The target is a DUF2787 domain-containing protein from Gammaproteobacteria. Its binding site spans one face of a helix and the neighbouring strands and loops.

Target sequence: MNTLTFSQAHRAVPVSPKFLELIQQQLNQTQDATGFITVHFRDSTYSSELGGFHPVEVGLREMSKGTVDILYITEFAFSGGPFPELERCIDFDIGNQMAYSQMCGWQDIQHREIRELYQLWETNFLSYVENGCLDEIQVKVN

Starting 65-residue minibinder: MDLEEKLKEKGYKVIALSNPLKGVIYFFILQELSDEEFEELKSILEEYVKENYGDDIEVEFKVLS

Modelled complex:
């Protein structure tokens, strides 16, 4: 088993040990992960017509061997209107210290409301993974 | 009128977070509001949820002091 060290770049967002353990488990299934890595969580039945659980992408950068930095945690959703497309709906851009929401745009990630949003968001997300609601998980080395 | 456009027009800053497993939508209010402003915002958001998701979806407001 390869134990990764996660850098402190995520300190403004209170990423939990359980979240880090989940990401490590996914990265351990990829033997040559270097550079920029994305982990994709998807509900295979999610559609604009039927709804479902929103896809999530976690972006990571290898800082040194065995040490990774979480750059962002992004949730996407289908837009409304006649030509729905997947668009960013919530983005915890840890690398740039900004948080995005579709309704409010970019906000400072250190804002207290954003930290509370993240805590609830993460709790819900981990529950979805645990319950098999995000049934497809893919690691991409870019 | 789109909910996002209506909220922007009225100057409300809100983030929505849905939880389909629990059947709830959380609304995080990113500003201090008077009681009158909060009641207006609550009415707008509850009506939107009812019209678009039906009566079975619980709505919770997260107001930070």
């Amino acid at each position: 088993m390869n134990t990764l060290t996660f850098s402190q770049a995520h300190r403004a967002v209170p990423v939990s040990p359980k979240f880090l353990e989940l990401i490590q488990q996914q990265l351990n299934q990829t033997q040559d992960a270097t550079g920029f890595i994305t982990v994709h969580f998807r509900d295979s039945t999610y559609s604009s017509e039927l709804g479902g659980f929103h896809p999530v992408e976690v972006g990571l950068r290898e800082m040194s061997k065995g040490t990774v930095d979480i750059l962002y945690i992004t949730e996407f959703a289908f837009s409304g209107g006649p030509f729905p497309e997947l668009e960013r709906c919530i983005d915890f851009d840890i690398g740039n210290q900004m948080a995005y929401s579709q309704m409010c745009g970019w906000q400072d990630i250190q804002h207290r409301e954003i930290r509370e949003l993240y805590q609830l968001w993460e709790t819900n997300f981990l529950s979805y993974v645990e319950n098999g609601c995000l049934d497809e998980i893919q690691v991409k080395v870019n | 009128m789109d909910l996002e456009e209506k909220l922007k027009e009225k100057g409300y800053k809100v983030i929505a977070l849905s939880n389909p497993l629990k059947g709830v939508i959380y609304f995080f209010i990113l500003q201090e509001l008077s009681d009158e402003e909060f009641e207006e915002l609550k009415s707008i958001l509850e009506e939107y949820v009812k019209e678009n998701y039906g009566d079975d979806i619980e709505v919770e407001f997260k107001v930070l002091s």

Initially, the binder's strands cover target helix residues L117, L120, W121, N124 and Y128, while its first helix meets target M103. All structures are computer models, and all binding effects are predicted from them rather than measured. Each variant swaps binder residues in the baseline, the best design so far.

## Variant 1

Q: What is the predicted effect of L3V+A16E on binding?

A: Positive, so this becomes the baseline. Helix position 3 largely withdraws from target M103, while strand residue E16 reaches it, as does binder L7. Glutamate's longer stem may cover methionine better than alanine can, though neither swap is tested alone.

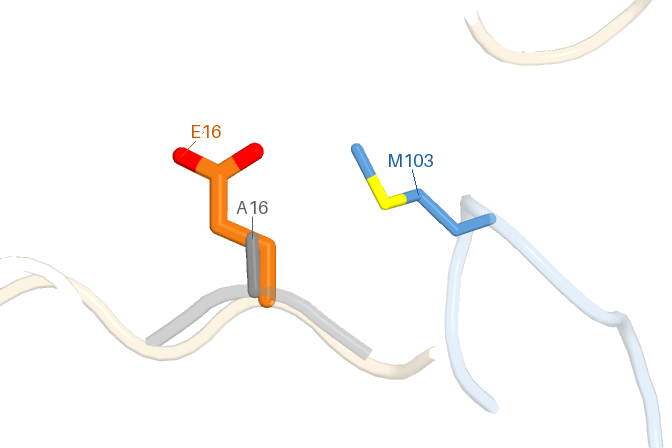
A16E beside target M103, with the old side chain gray, the new one orange and target residues blue. Each close-up shows one of several predicted models, with close polar atoms joined by dashes; the text follows the consensus of the predictions, so the two can differ.

## Variant 2

Q: Which way does predicted affinity move with V14I+K62N?

A: Downward. Strand position 14 still meets target M103, but binder E4 and F27 lose it, perhaps because isoleucine crowds them. Position 62 trades a faint contact with target L120 for one with E116.

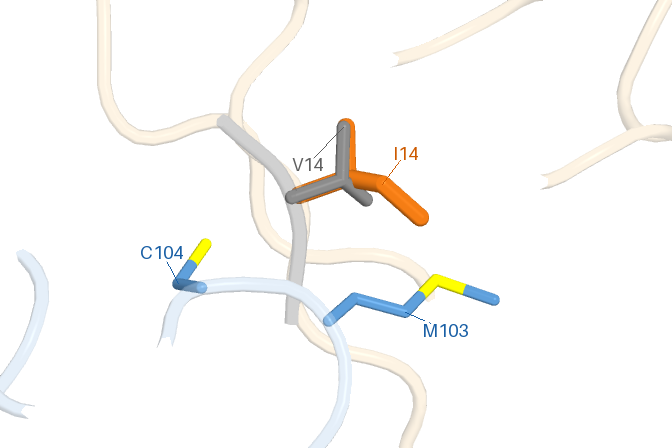
V14I near target M103 and C104.

## Variant 3

Q: True or false: S18T+F28I is predicted to outperform the baseline.

A: False; it falls far short, with no reliable binding arrangement. In the baseline, S18's backbone hydrogen-bonds to target Y128, and F28 covers target E116, L117 and L120. Branched isoleucine may fit poorly where a flat ring lies.

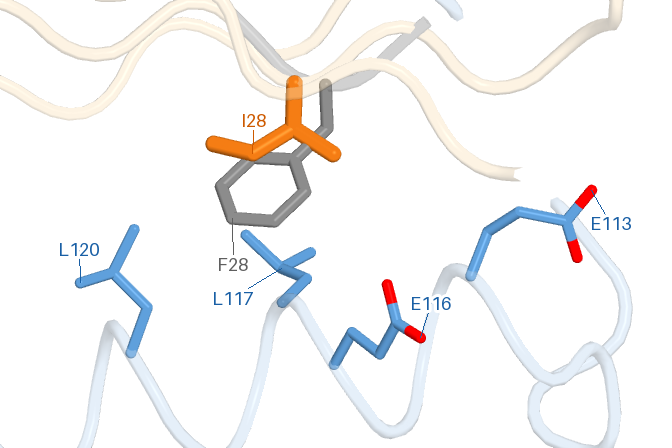
F28I near target E116, L117 and L120.

## Variant 4

Q: What is the computed effect of E4I+Y48M on binding?

A: Neutral, so the baseline stays. Of these helix positions, 4 keeps its contact with target M103 and 48 loses it. Gains elsewhere, including a hydrogen bond from binder S65 to target R112, may compensate.

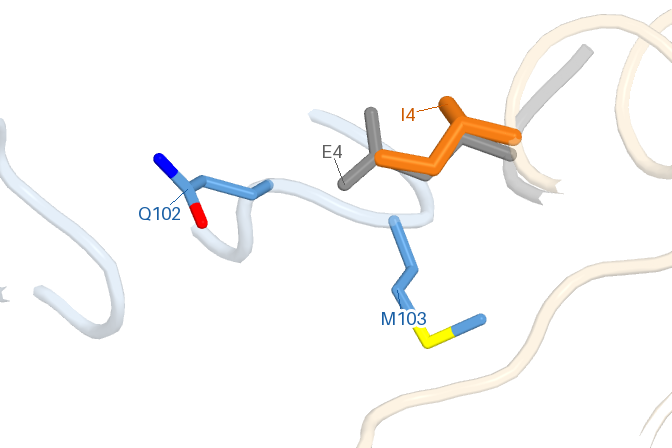
E4I beside target Q102 and M103.

## Variant 5

Q: Where does modelled affinity go with L17M+F28A?

A: Sharply downward, and the binder's placement becomes uncertain. Baseline L17 nestles against target L117, L120 and W121, alongside binder F28. A flexible methionine and a tiny alanine probably leave this hydrophobic patch poorly covered.

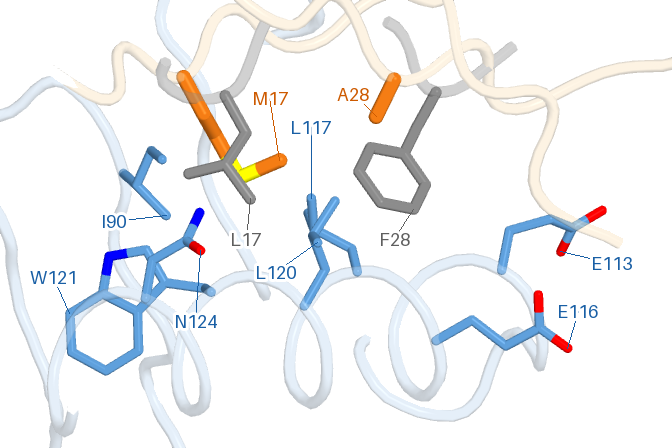
L17M+F28A facing target L117, L120 and W121.

## Variant 6

Q: True or false: V14D+F28P+L30Y beats the baseline in predicted binding.

A: False; it does far worse and yields no dependable complex. Aspartate puts charge where valine meets target M103, proline may disrupt the second strand, and tyrosine enlarges a loop residue lying against target Q107, H111 and E113. Any could contribute.

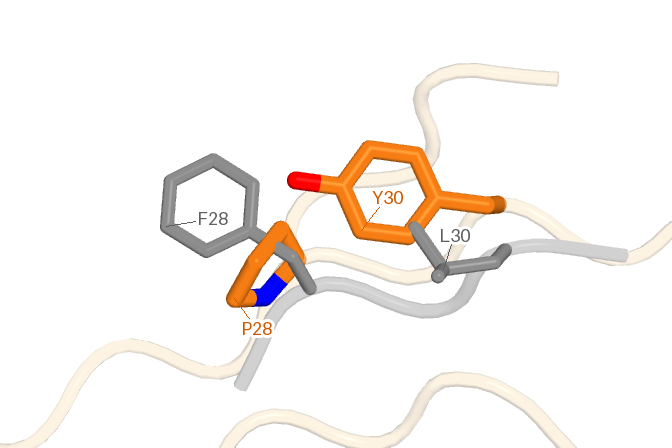
F28P+L30Y, with the old binder overlaid on the new pose and no target residue close enough to draw.

## Variant 7

Q: What effect is I15Q+L21I expected to have on binding?

A: Strongly negative, with no convincing fit. Baseline I15 rests against target S101, C104 and L117, while loop residue L21 meets target F53 and Y128. Added polarity at the first site or altered branching at the second may spoil the packing.

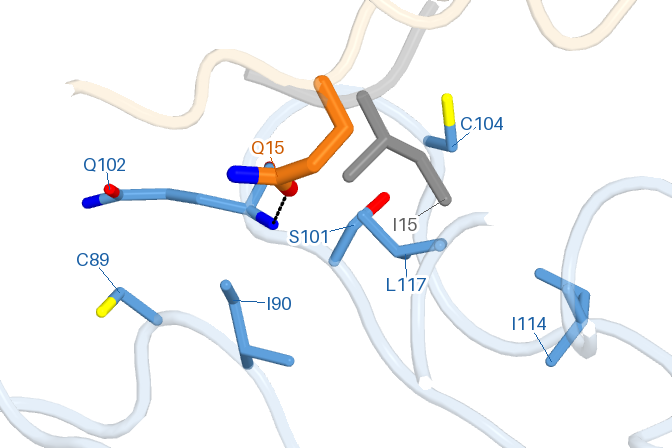
I15Q among target S101, C104 and L117.

## Variant 8

Q: Which way does computed affinity move with S18T+F28H?

A: It stays about level, and the baseline stands. T18 loses the backbone hydrogen bond to target Y128, while H28 keeps contact with target L117 and hydrogen-bonds to E113. Variant 3 shares S18T, so histidine suits position 28 much better than isoleucine here, plausibly through its flat ring and polar bond.

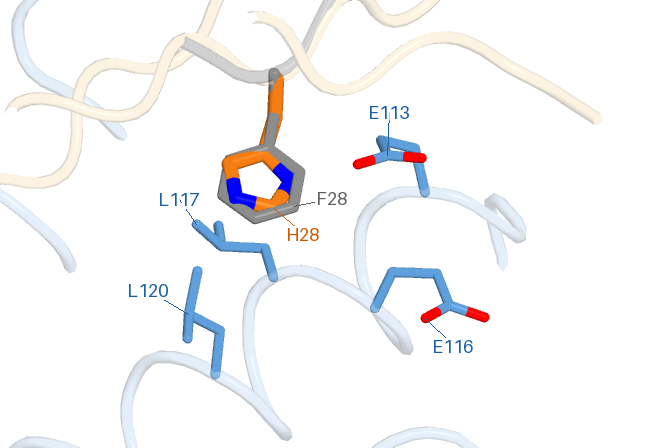
F28H near target E113 and L117.

## Variant 9

Q: True or false: L17Q+N19Q is predicted to bind better than the baseline.

A: False; it is far worse, with no trustworthy placement. Glutamine at 17 offers a polar amide to the hydrophobic patch around target W121. Lengthening binder N19 may also upset its hydrogen bonds to target N124 and Y128.

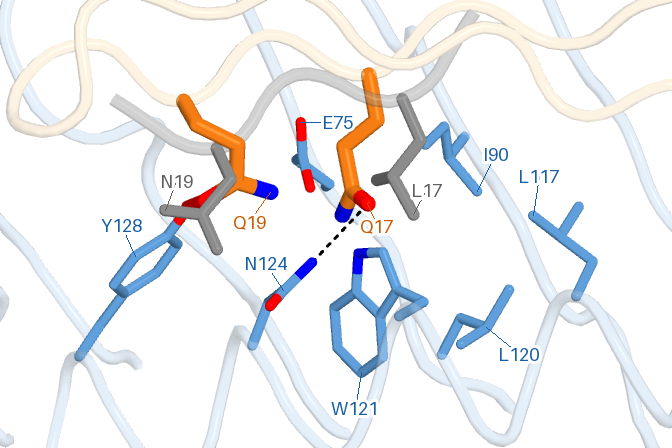
L17Q+N19Q along target L120, W121, N124 and Y128.

## Variant 10

Q: How does E4R+V63P affect modelled binding?

A: Positively, so both swaps join the baseline. R4 still lies against target M103, as arginine's long stem allows. In the binder's tail, P63 takes over from L64 against target E113. Proline may steady that tail, but the credit cannot be divided.

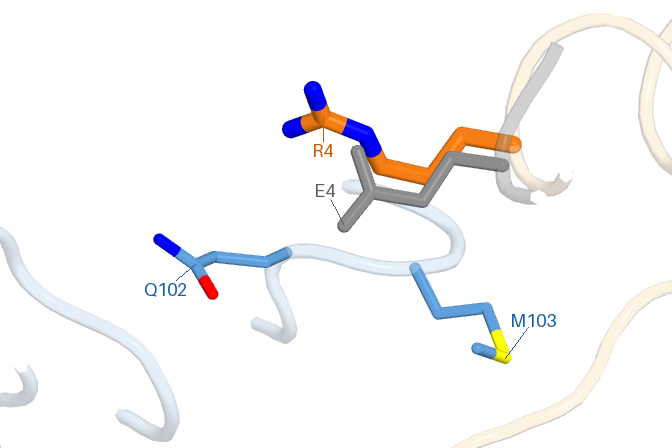
E4R beside target Q102 and M103.

## Variant 11

Q: In which direction does V14L+I15N send predicted affinity?

A: Steeply downward. L14 retains target M103, while N15 gains a hydrogen bond to target S101 but loses C104. Binder L30 also lets go of target Q107 and H111. As variant 7 suggests, position 15 seems to need hydrophobic bulk.

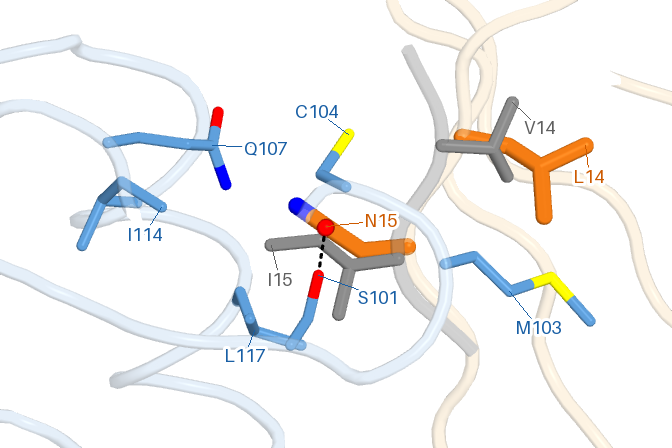
V14L+I15N near target S101, M103, C104 and L117.

## Variant 12

Q: True or false: K13A+L21F improves on the baseline's computed binding.

A: False; it falls far behind. F21 keeps target F53 and Y128 and adds C133. A13 gives up a glancing contact with target Q107, and binder L30 loses target I114. These modest loop changes do not explain so large a drop.

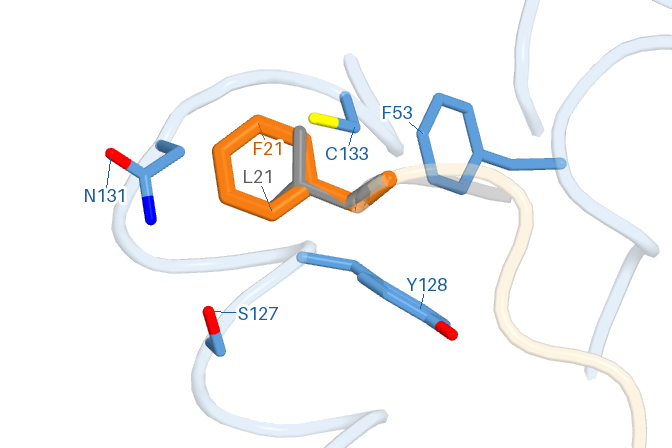
L21F among target F53, Y128 and C133.

## Variant 13

Q: What is the predicted effect of V14Y+F28N+I29R?

A: Strongly negative, and no credible complex emerges. Asparagine removes the ring covering target L117 and L120, tyrosine adds bulk by target M103, and arginine adds charge to the second strand. Their separate effects are unknown.

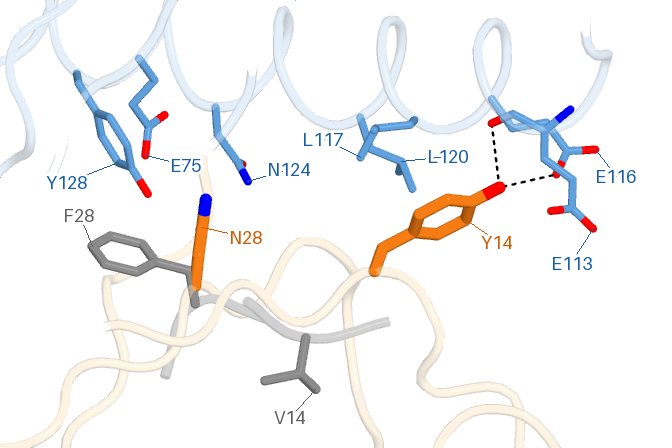
V14Y+F28N, with the old binder overlaid on the new pose, near target L117, L120 and Y128.

## Variant 14

Q: Where does expected affinity go with K13Q+I15K+F28M?

A: Far downward, leaving the binding geometry unresolved. Baseline K13 only grazes the target, whereas I15 and F28 both press on target L117. Burying lysine's charge there, or losing the ring, is probably costly.

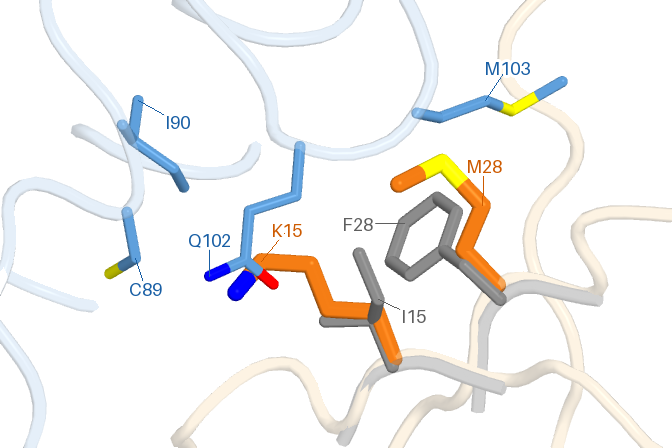
I15K+F28M, with the old binder overlaid on the new pose, near target I90, Q102 and M103.

## Variant 15

Q: True or false: P20L+L30V would outperform the baseline in modelled binding.

A: False, by a wide margin. Position 20 loses target F53. The shorter V30 only brushes target Q107, H111, E113 and I114, and its backbone hydrogen bond to H111 disappears. Both loops seem to loosen their grip.

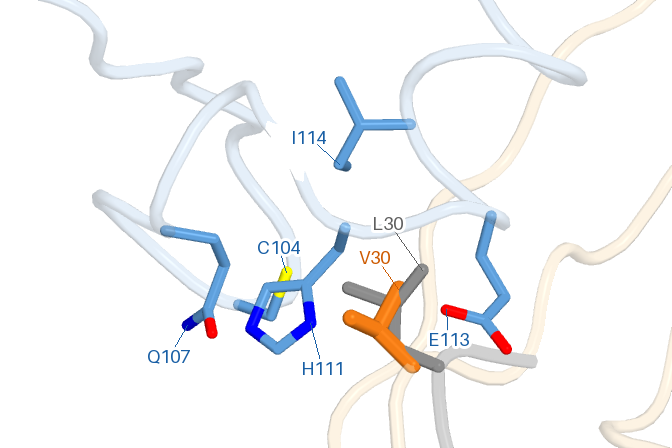
L30V near target Q107, H111, E113 and I114.

## Variant 16

Q: How does V14Y+F28Y+Y48V affect predicted binding?

A: Very negatively, with no reliable docking. Baseline V14 and Y48 both touch target M103, so resizing them may distort the packing around it. Y28 keeps a ring but adds a hydroxyl; a ring at this position does not by itself secure the fit.

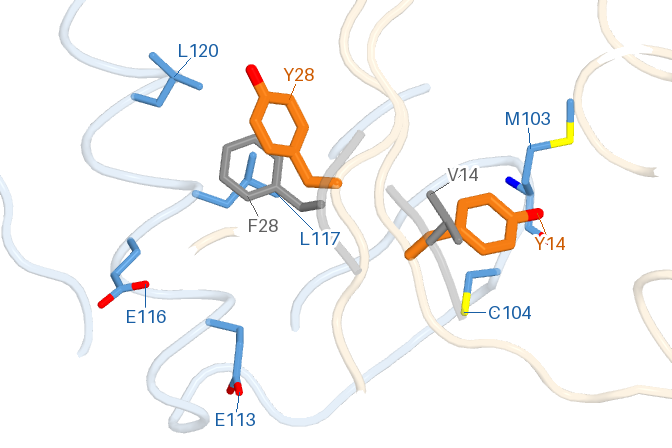
V14Y+F28Y near target M103, L117 and L120.

## Variant 17

Q: Which way does computed affinity move with S43T+S65N?

A: Essentially nowhere, so the baseline remains. Neither helix position 43 nor terminal position 65 holds a lasting target contact before or after these mild polar swaps.

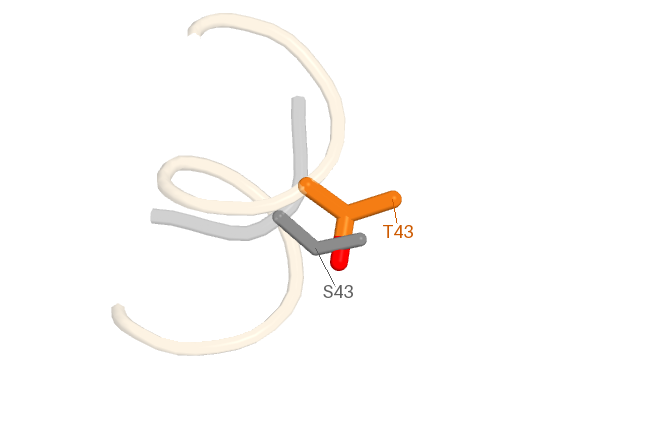
S43T, with no target residue close enough to draw.

## Variant 18

Q: True or false: G23K+I25V+S43T is predicted to outperform the baseline.

A: True, and the swaps are kept. None of these positions steadily touches the target before or after, so contacts do not explain the gain. Replacing flexible glycine might stabilize the second strand, though that swap is not isolated.

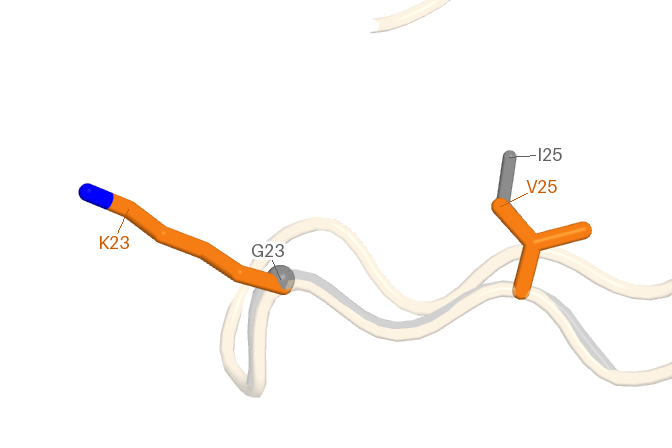
G23K+I25V, with no target residue close enough to draw.

## What the target favors

The best design is variant 18, which carries L3V+E4R+A16E+G23K+I25V+S43T+V63P. It is predicted to bind far better than the start, with a confidently modelled interface.

Final sequence: MDVREKLKEKGYKVIELSNPLKKVVYFFILQELSDEEFEELKTILEEYVKENYGDDIEVEFKPLS

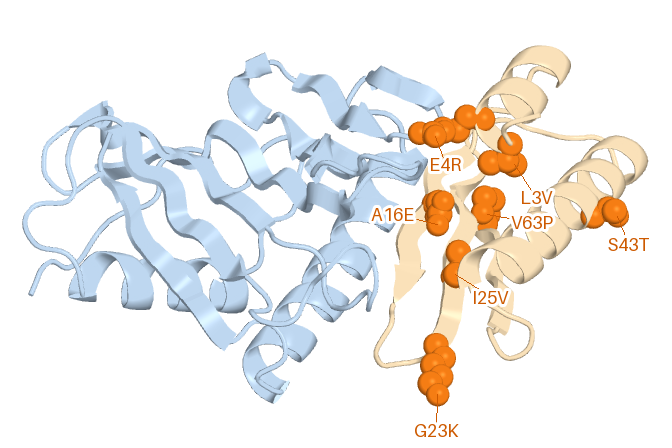
The final complex, with the target pale blue, the binder pale orange and side chains that differ from the start as orange spheres.

The predictions favor a hydrophobic centre, with binder I15, L17 and F28 covering the patch formed by target L117, L120 and W121. Histidine is tolerated at 28 alongside S18T. Binder N19 supplies a short amide for hydrogen bonds to target N124 and Y128.

Around target M103, they favor a collar of nonpolar, aromatic and long-stemmed side chains: binder R4, L7, V14, E16, F27 and Y48. At the edges, they favor binder P20 and L21 against target F53, and binder L30 and P63 against target E113.

Because swaps come in groups, the cautions are inferences. The predictions argue against polar residues at binder positions 15 and 17, ringless side chains or proline at 28, bulkier or charged residues at 14, and reshaping the loop contacts at 20, 21 and 30.